# Mutating an antibody Fv against a Cro/CI family transcriptional regulator

This site on a Cro/CI family transcriptional regulator poses a mixed chemical problem. Its helices present leucine, isoleucine and aromatic side chains alongside acidic and basic ones. A binder has to cover the nonpolar surface while compensating any charged group that it takes out of water.

Target sequence: MEELRIYLNALSLEQQHIFAKACGTSLGYLRKAISKDQKLGAELCVCIELISDKAISRKHLRPYDWKNIWLELMPD

Starting antibody Fv: VH: QITLKESGPTLVKPTQTLTLTCTFSGFSLATTYGSESWIRQPPGKALEWLASIDFFDIKYYNPSLKSRLTVTKDTSKNQVVLTMTNMDPVDTATYYCARGGTRAFHYWGQGTLVTVSS VL: DIQMTQSPSSLSTSVGDRVTITCRASQDIDNDLAWYQQKPGKAPKLLIYDASRLQSGVASRFSGSGSGTDFTFTISSLQPEDVATYFCQQDLKPPLTFGQGTKLEIK

Predicted complex (target, then binder):
């Protein structure tokens, strides 16, 4: 979540709204989730990773259970 | 179909500044998420990543070269520009622009050879 | 920085043979590895991403495997058009780094 906070803070306010919309959510939702250290849904985590061009990893957003969600990312 | 084309000088003298332009066709930098990168390859040597710029104008630089590199994007011209200062003969290489999701490079320009020589 | 080391540096073999090239990362990169083919005077071409996923339009004789630090690229049956240099790239984090390449030739 810290990586997401840093990334958003590097954007202008307009770009922050554009980023959130591109991820299928709102800036308000993201800021609330960051503030509460709230676990984001799996689909949203994938979108954040893709839209940020991996500046924010889905593994960093879901550090404790990403292995149970994204089996294709597990070591062979 | 997506294509990338590098343009700029092919011969540069030591200490001069190199400016290379990548022109994108088949999509719009203004409306398409992703990042654009510059990569170089000295003759017979490994590829070296130089810089990237994403849709939101966030820039990433190779730390060993960061003081010499500037990457910018002009969405109105559908172009990304690399500037590299204080060129040296060791900087002689083929310079590529590239694009792709999640830092793997799905599309490459043909490359341009830049020779740094007196 | 994450260093990528390929083996062998060159390889000469016959049409129809199985080709194996290895890539080792200096630290754990999960499956964040790509493989490229480069022919002389041409730009690289992406073959494999996420260690094992075949890029669209790439022949099925190409495959990749591995995770963590040790990765393998395989051509199941070498064809004449596969003469090229092959290299790996880690895409976990900047600086993005490439292997030194493996030159593949036909006897």
């Amino acid at each position: 979540m810290e990586e997401l906070r840093i990334y958003l803070n590097a954007l202008s306010l307009e770009q922050q709204h554009i980023f959130a919309k591109a991820c299928g959510t709102s800036l308000g939702y993201l800021r609330k989730a960051i503030s509460k250290d709230q676990k984001l849904g799996a689909e949203l985590c994938v979108c954040i990773e893709l839209i940020s061009d991996k500046a924010i990893s889905r593994k960093h957003l879901r550090p404790y259970d990403w292995k149970n969600i994204w089996l294709e990312l597990m070591p062979d | 179909q997506i294509t990338l084309k590098e343009s700029g000088p092919t011969l540069v003298k030591p200490t001069q500044t190199l400016t290379l332009t990548c022109t994108f066709s088949g999509f719009s930098l203004a409306t398409t998420y992703g990042s654009e990168s510059w990569i170089r390859q000295p003759p017979g040597k490994a590829l070296e990543w130089l810089a990237s710029i994403d849709f939101f104008d966030i820039k990433y630089y190779n730390p060993s070269l960061k003081s010499r590199l500037t990457v910018t994007k002009d969405t109105s011209k559908n172009q990304v520009v690399l500037t590299m200062t204080n060129m040296d003969p060791v900087d002689t290489a083929t310079y590529y622009c590239a694009r792709g999701g999640t830092r793997a490079f799905h599309y490459w320009g043909q490359g341009t050879l830049v020779t740094v020589s007196s | 920085d994450i260093q990528m080391t390929q083996s062998p540096s060159s390889l000469s073999t016959s049409v129809g043979d199985r080709v194996t090239i290895t890539c080792r990362a200096s630290q754990d990169i999960d499956n964040d590895l790509a493989w490229y083919q480069q022919k002389p005077g041409k730009a690289p071409k992406l073959l494999i991403y996420d260690a094992s996923r075949l890029q669209s339009g790439v022949a099925s004789r190409f495959s990749g495997s591995g995770s963590g630090t040790d990765f393998t690229f395989t051509i199941s049956s070498l064809q004449p058009e596969d003469v090229a240099t092959y290299f790996c790239q880690q895409d976990l984090k900047p600086p993005l780094t490439f292997g030194q390449g493996t030159k593949l030739e036909i006897k």

None of these binders has been made or assayed, and all structures and outcomes are computed. Numbering runs sequentially along each chain and follows no antibody scheme. Binder residues carry VH or VL, and residues without a chain label belong to the target. Each round mutates the incumbent, the best design so far.

## Round 1: VH Y33M and VH F55I

VH Y33, in CDR-H1, rests against target A22 and I51, while VH F55, in CDR-H2, has no consistent partner on the target. Predicted binding after VH Y33M and VH F55I is far worse than that of the incumbent, so the starting design stays.

The variant cannot be placed reliably on the target, leaving no new contacts to interpret. Two aromatic rings disappear together, and either loss could be responsible.

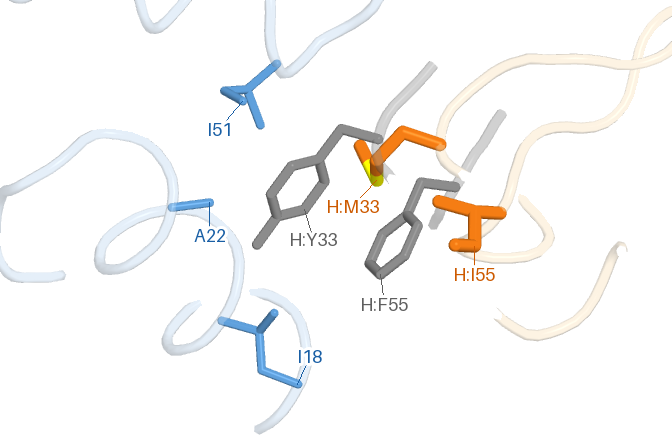
VH Y33M and VH F55I with target I18, A22 and I51, showing old side chains in gray, new ones in orange and target residues in blue. Throughout, dashed lines are the polar contacts of just the one model drawn; the discussion ignores those that don't recur across predictions.

## Round 2: VH T102G and VL L92Y

VH T102, in CDR-H3, makes backbone hydrogen bonds with target D53 and K54 and lies against K54, which VL L92 in CDR-L3 only grazes. After VH T102G and VL L92Y, modelled binding remains comparable, and neither mutation is kept.

The glycine retains the backbone bond to D53, the tyrosine brushes H60, and VL D91 loses its backbone bond to K54. The threonine side chain seems to contribute little, although the two changes could offset each other.

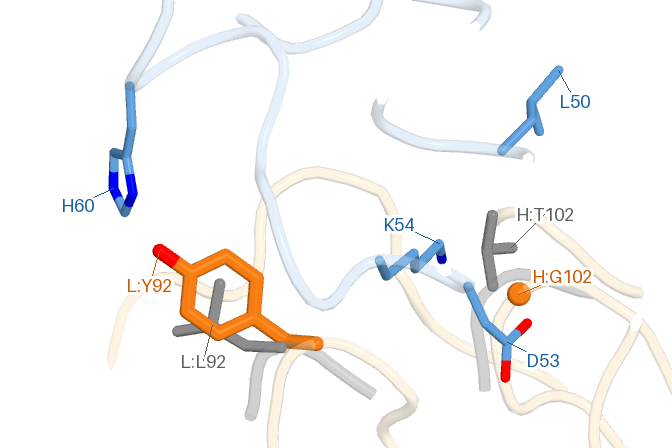
VH T102G and VL L92Y with target L50, D53, K54 and H60.

## Round 3: VL D91N

VL D91, in CDR-L3, holds target K54 through a salt bridge and a backbone hydrogen bond. VL D91N, which removes the charge at nearly constant size, is predicted to leave the binder on par with the incumbent and is not adopted.

The asparagine makes only glancing contact with K54, and VH S35 loses its packing against D53. This salt bridge appears dispensable, perhaps because VL D32 also pairs with K54.

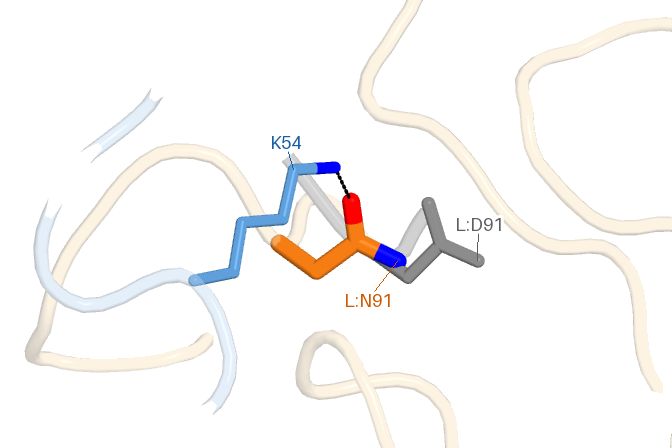
VL D91N with target K54.

## Round 4: VH Y33M

VH Y33M now comes alone, replacing the ring against target A22 and I51 with a flexible thioether. The result is predicted affinity parity, and the incumbent stands.

The methionine just reaches A22. Some packing against D53, K54 and P75 is lost elsewhere, while VH R103 gains packing against D53. Since this mutation is tolerated, the large loss in round 1 probably comes from VH F55I or from the combination.

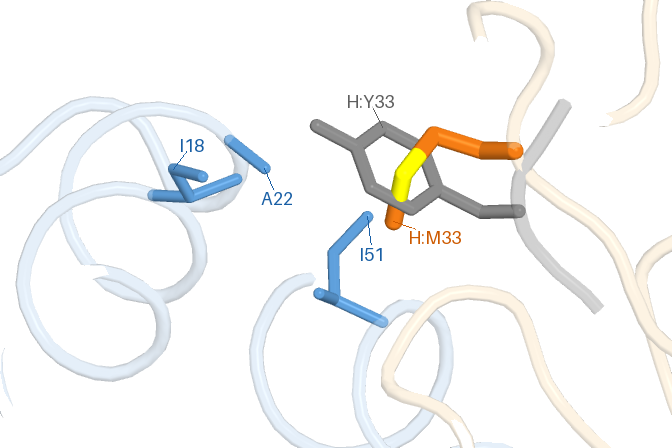
VH Y33M with target I18, A22 and I51.

## Round 5: VH F56T and VH I58T

In CDR-H2, VH F56 nestles among target L11, Q15, I18, F19 and I51, with a backbone hydrogen bond to Q15, and VH I58 covers Y7, A10 and L11. With threonine at both positions, the interface is computed to bind far worse, and the pair is discarded.

No trustworthy bound arrangement emerges. Small, polar threonines probably cannot cover this largely hydrophobic patch, though the share of each mutation is unknown.

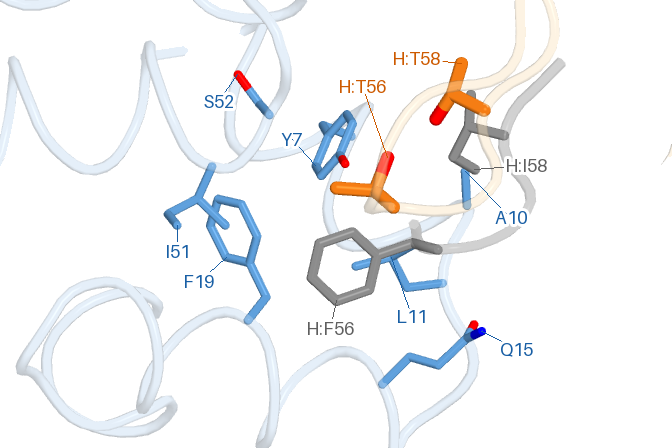
VH F56T and VH I58T laid onto the earlier design's pose, with target Y7, A10, L11, Q15, F19, I51 and S52.

## Round 6: VH F55L and VL N31F

VH F55 has no lasting target contact, and VL N31, in CDR-L1, skims target E72 and L73. Expected binding after VH F55L and VL N31F is far worse than that of the incumbent, which remains in place.

The variant's position on the target is uncertain. Both designs with an aliphatic replacement for VH F55 fare badly, suggesting that the ring supports the shape of CDR-H2. Neither isolates that change, however, and the bulky VL F31 may do harm of its own.

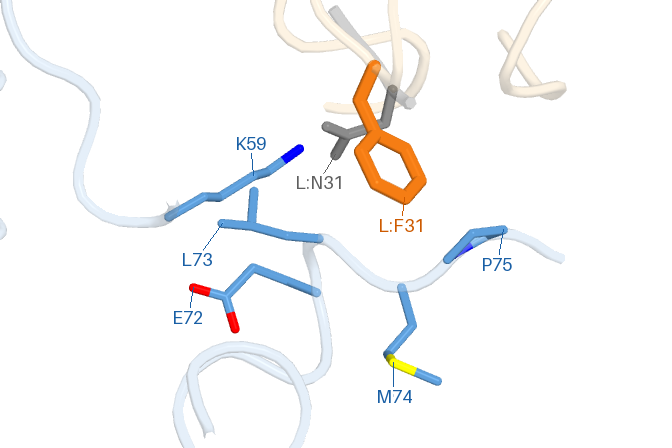
VL N31F with target K59, E72, L73, M74 and P75.

## Round 7: VH Y33F and VL D30T

VH Y33F removes the hydroxyl from the ring against target A22 and I51, and VL D30T removes a CDR-L1 carboxylate that pairs with K59. Predicted binding of the target improves, and this variant becomes the incumbent.

The phenylalanine reaches I18 as well as A22 and I51, and the threonine lies against K59 and L73. VL S67 gains a hydrogen bond to the M74 backbone, while VH D54 loses its bond to Y7 and some packing at D53 and K54 lapses. Less polar side chains may be cheaper to bury here, but neither mutation can be credited separately.

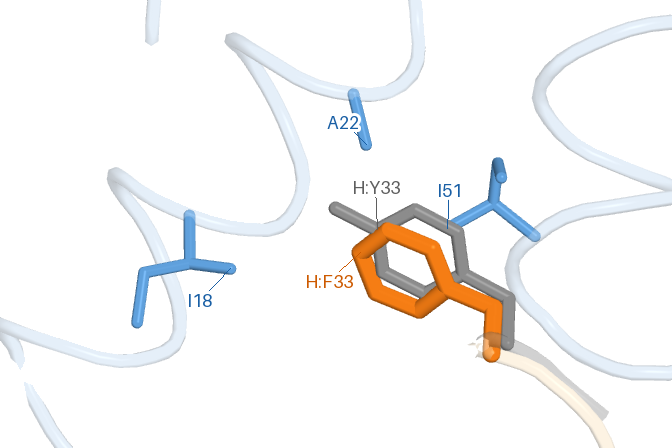
VH Y33F with target I18, A22 and I51.

## Round 8: VH T102K and VH A104V

In the new incumbent, VH T102 touches target L50 and makes a backbone hydrogen bond with K54, while its CDR-H3 neighbour VH A104 has no regular target contact. VH T102K with VH A104V is expected to make the binder superior to the incumbent, and both are carried forward.

The lysine lies along E49 and K54, forms a salt bridge with E49 and makes a backbone bond with D53. VL T30 also gains a hydrogen bond to K59. The new ion pair plausibly outweighs repulsion from nearby R58. The valine still finds no steady partner, though it could act indirectly.

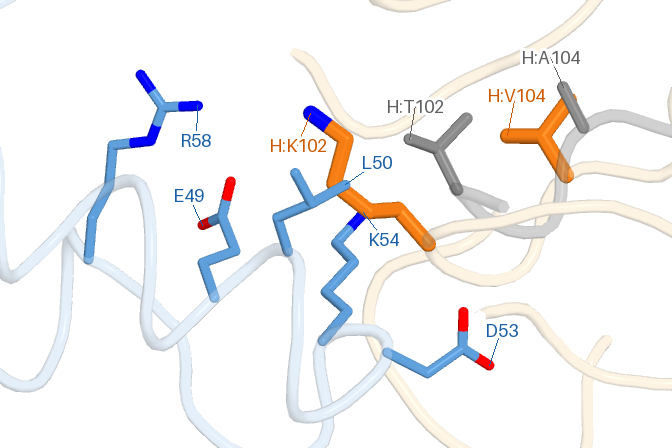
VH T102K and VH A104V with target E49, L50, D53, K54 and R58.

## Round 9: VH F56Y and VL R53K

VH F56Y adds a hydroxyl to the ring seated among target L11, Q15, I18, F19 and I51. VL R53K shortens a basic CDR-L2 side chain that leans on E72. The pair gives a large predicted affinity loss and is dropped.

The modelled complex is too uncertain to supply contacts. Burying an unpaired hydroxyl in the hydrophobic patch is a plausible cause, but an effect of VL R53K cannot be excluded.

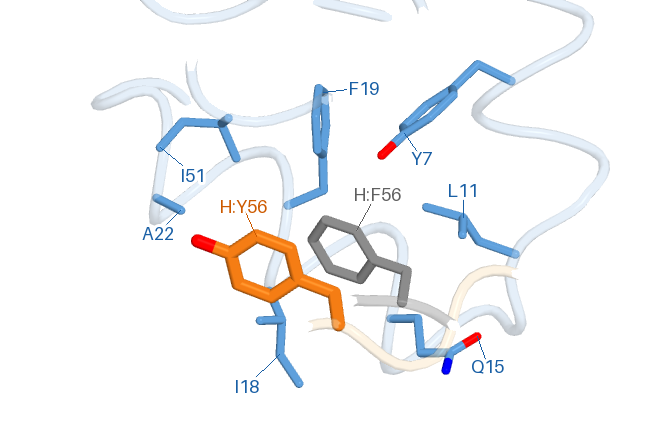
VH F56Y with target Y7, L11, Q15, I18, F19, A22 and I51.

## Round 10: VL D91Y

VL D91Y puts a large aromatic residue in place of the aspartate paired with target K54. For this variant the interface is predicted to bind worse, so the aspartate stays.

The backbone hydrogen bond to K54 survives, and the salt bridge goes. Asparagine gives up the same bridge without evident cost in round 3, albeit in an earlier design, so the bulk of tyrosine is the likelier problem.

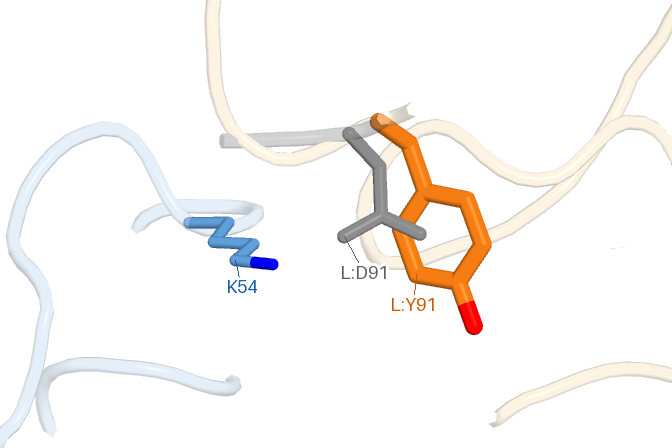
VL D91Y with target K54.

## Round 11: VH K102T and VL T30D

These mutations restore two starting residues. VH K102 pairs with target E49 and contacts D53 and K54, while VL T30 hydrogen-bonds to K59 and now touches W66. Computed binding after the double reversion is far worse than that of the incumbent, which is retained.

VH T102 only skims L50 and D53. VL D30 recovers its salt bridge with K59, and hydrogen bonds to the D53 and D76 backbones return elsewhere, apparently without compensating. Losing the E49 pairing and returning a charge to VL position 30 may both cost something.

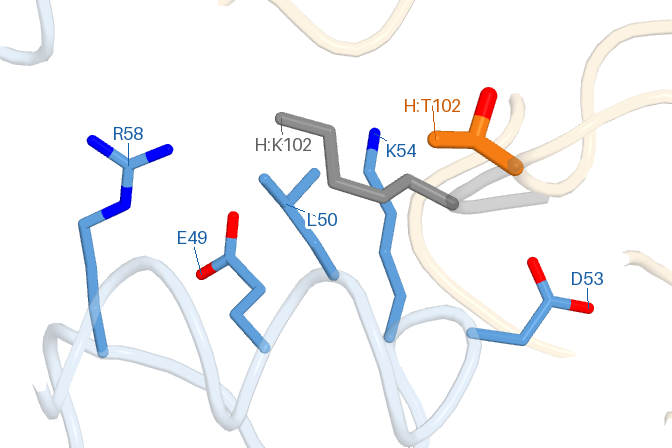
VH K102T with target E49, L50, D53, K54 and R58.

## Round 12: VH G34Q and VL D91E

VH G34Q adds a side chain where CDR-H1 lightly meets target D53, and VL D91E lengthens the acid paired with K54. Modelled binding deteriorates, and neither mutation is kept.

The glutamine scarcely engages D53, and the glutamate preserves the salt bridge and backbone bond to K54. However, VH K102 loses its salt bridge with E49. Extra bulk at either position may shift the fit of CDR-H3.

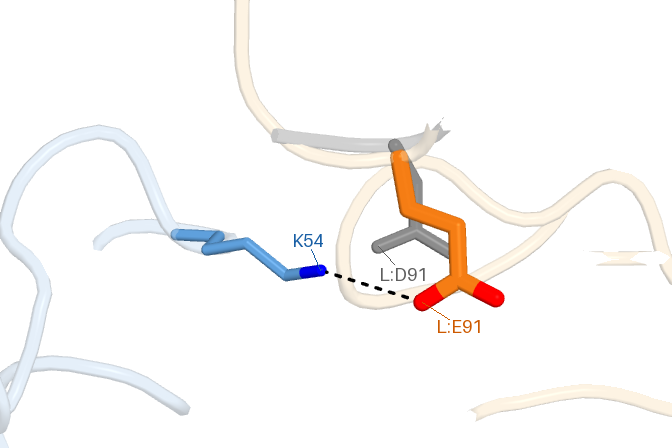
VL D91E with target K54.

## Round 13: VH G101L

VH G101, in CDR-H3, has only marginal contact with target D53. VH G101L is predicted to make the binder superior to the incumbent, and the variant takes its place.

The leucine settles against L50, while VL S67 loses its packing against P75. This mutation comes alone, so the gain belongs to it, probably because it covers nonpolar surface that glycine cannot reach.

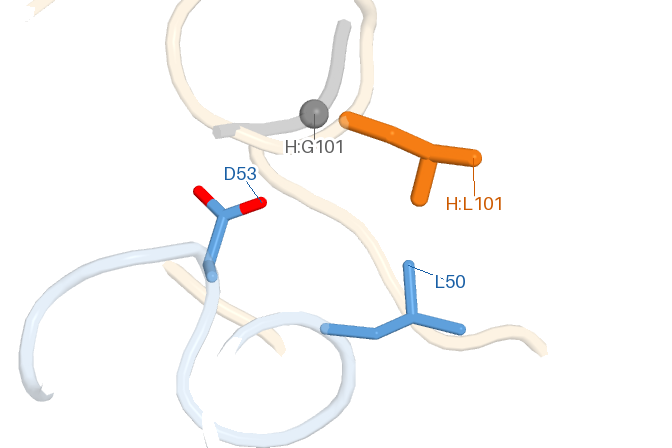
VH G101L with target L50 and D53.

## Round 14: VH K102T

VH K102 now lies against target E49, L50 and K54 and keeps its salt bridge with E49. VH K102T alone gives a predicted affinity loss, so the lysine remains.

The threonine maintains the packing against L50 and K54 and the backbone bond to D53, but has no contact with E49. That points to the E49 interaction as the lysine's main contribution. The larger loss in round 11 hints that VL T30 also matters, although the two rounds start from different incumbents.

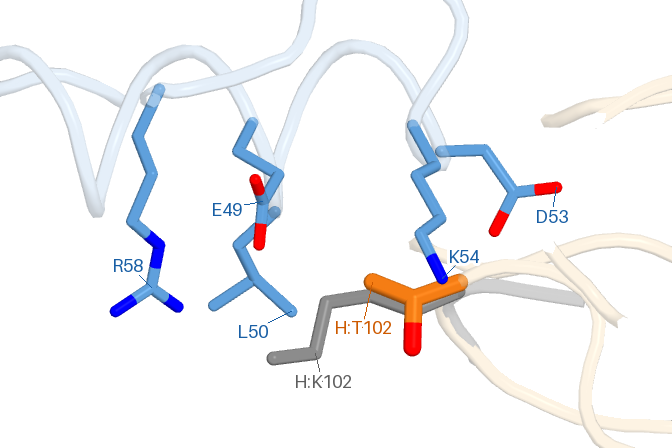
VH K102T with target E49, L50, D53, K54 and R58.

## Round 15: VH L101Y and VH R103D

In CDR-H3, VH L101 covers target L50, and VH R103 lies against K54 and hydrogen-bonds to its backbone. With VH L101Y and VH R103D, the interface is expected to bind far worse, and the incumbent holds.

The tyrosine leaves L50 and merely grazes D53, while the new aspartate sits close to the negative charge of D53. Lost hydrophobic contact and charge repulsion are both reasonable explanations, and this round cannot separate them.

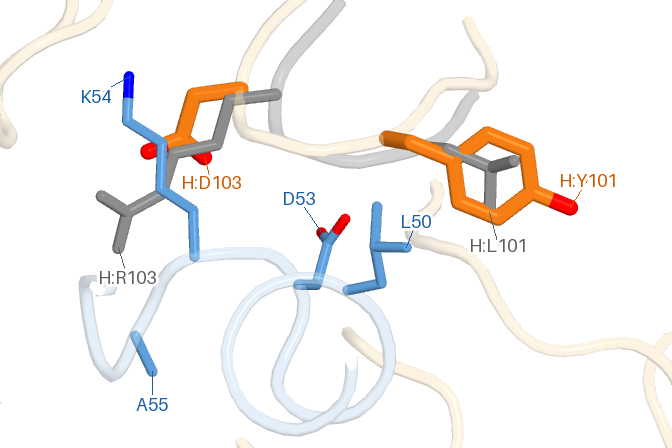
VH R103D and VH L101Y with target L50, D53, K54 and A55.

## Round 16: VH S35P and VH F56G

VH S35, in CDR-H1, hydrogen-bonds to target D53, and VH F56 occupies the patch around L11, I18, F19 and I51. Predicted binding after VH S35P and VH F56G is far worse than that of the incumbent, and both are set aside.

There is no dependable model of how this variant binds. Glycine removes the whole ring, while proline removes a hydroxyl and constrains the backbone, so either could undo the interface.

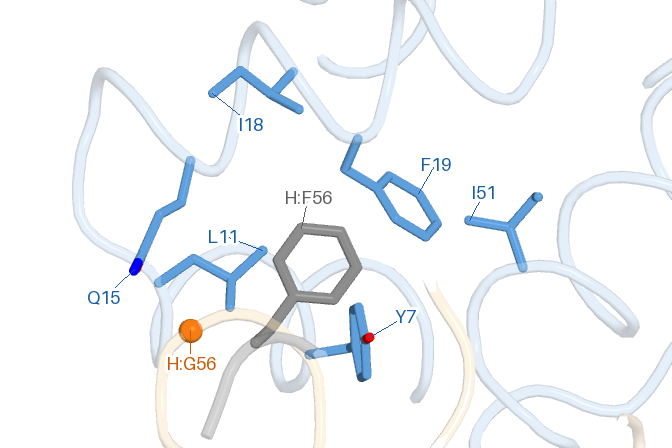
VH F56G with target Y7, L11, Q15, I18, F19 and I51.

## Round 17: VH S35F and VL T30L

VH S35 hydrogen-bonds to target D53, and VL T30 hydrogen-bonds to K59 while resting against K59 and W66. After VH S35F and VL T30L, computed binding deteriorates sharply, and the incumbent is unchanged.

The phenylalanine presses against D53 and the leucine shifts to L73, with neither preserving the hydrogen bond. CDR-H3 also loses the VH L101 contact with L50 and the VH K102 pairing with E49. Larger nonpolar residues may leave target charges unsatisfied and displace that loop.

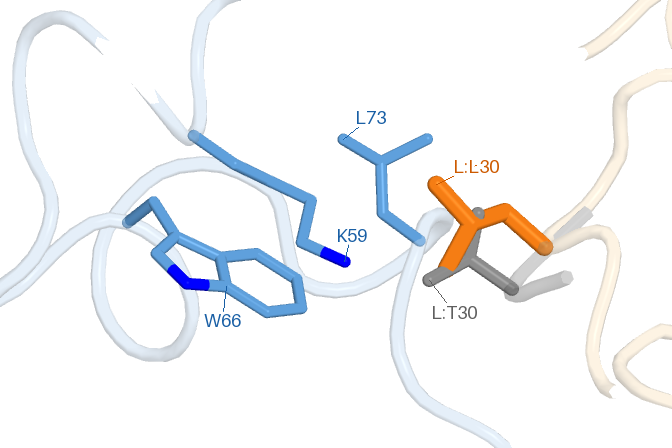
VL T30L with target K59, W66 and L73.

## Round 18: VL D91K

VL D91K reverses the charge of the residue paired with target K54. It is predicted to make the binder far inferior to the incumbent and is not adopted.

The backbone bond persists, but the new lysine sits near the positive charge of K54. VH L101 again leaves L50, and VH K102 leaves E49. Repulsion added to extra length probably explains why lysine fares worse here than tyrosine or asparagine.

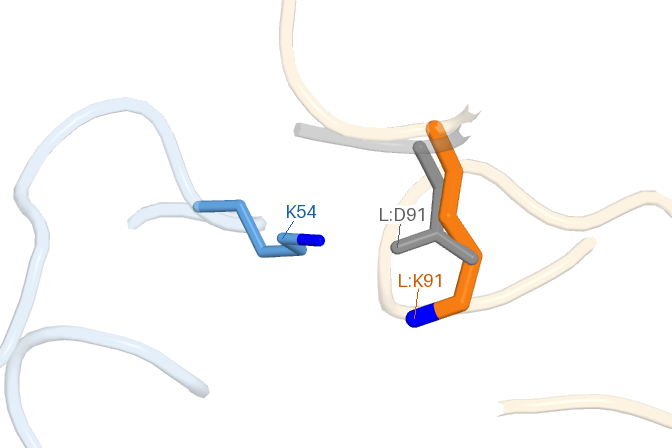
VL D91K with target K54.

## The final design: VH Y33F, G101L, T102K and A104V with VL D30T

The best design overall is the incumbent from round 13, which also carries the mutations of rounds 7 and 8. Its predicted binding is far better than that of the starting design, and its interface is modelled with moderate confidence.

Final sequence: VH: QITLKESGPTLVKPTQTLTLTCTFSGFSLATTFGSESWIRQPPGKALEWLASIDFFDIKYYNPSLKSRLTVTKDTSKNQVVLTMTNMDPVDTATYYCARGLKRVFHYWGQGTLVTVSS VL: DIQMTQSPSSLSTSVGDRVTITCRASQDITNDLAWYQQKPGKAPKLLIYDASRLQSGVASRFSGSGSGTDFTFTISSLQPEDVATYFCQQDLKPPLTFGQGTKLEIK

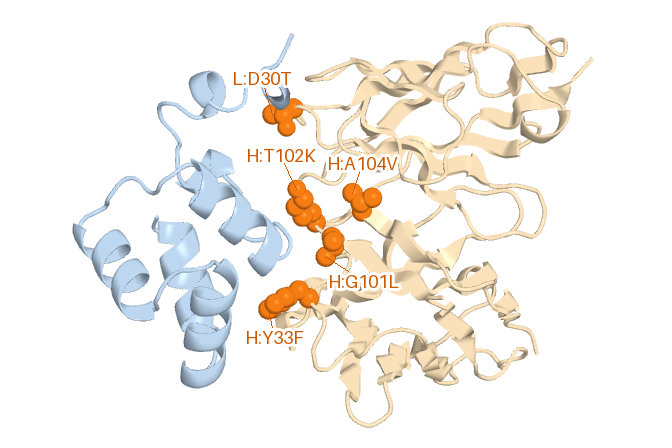
The whole final complex, with the target in pale blue, the binder in pale orange and the side chains that differ from the start as orange spheres.

## What this target wants from a binder

On the hydrophobic patch formed by target L11, I18, F19, A22 and I51, the predictions favor nonpolar cover from VH F56, flanked by VH F33 and VH I58. VH position 33 also tolerates methionine in the starting design. Every variant that replaces VH F56 or its neighbour VH F55 fares far worse, always alongside a second mutation, so keeping both rings is the cautious choice.

Around target E49 and L50, the predictions favor a leucine at VH 101 and a long, positive side chain at VH 102, each supported by a mutation made alone. At D53 and K54, the favored design has a small hydrogen-bonding residue at VH 35, arginine at VH 103, aspartate at VL 32 and a compact residue at VL 91, where size seems to matter more than a negative charge. Near K59, threonine appears preferable to aspartate at VL 30, even at the price of a salt bridge.

The predictions argue against an acid beside D53, a lysine at VL 91, and added bulk at the small polar positions, particularly when it accompanies the loss of CDR-H3 contact with E49 and L50.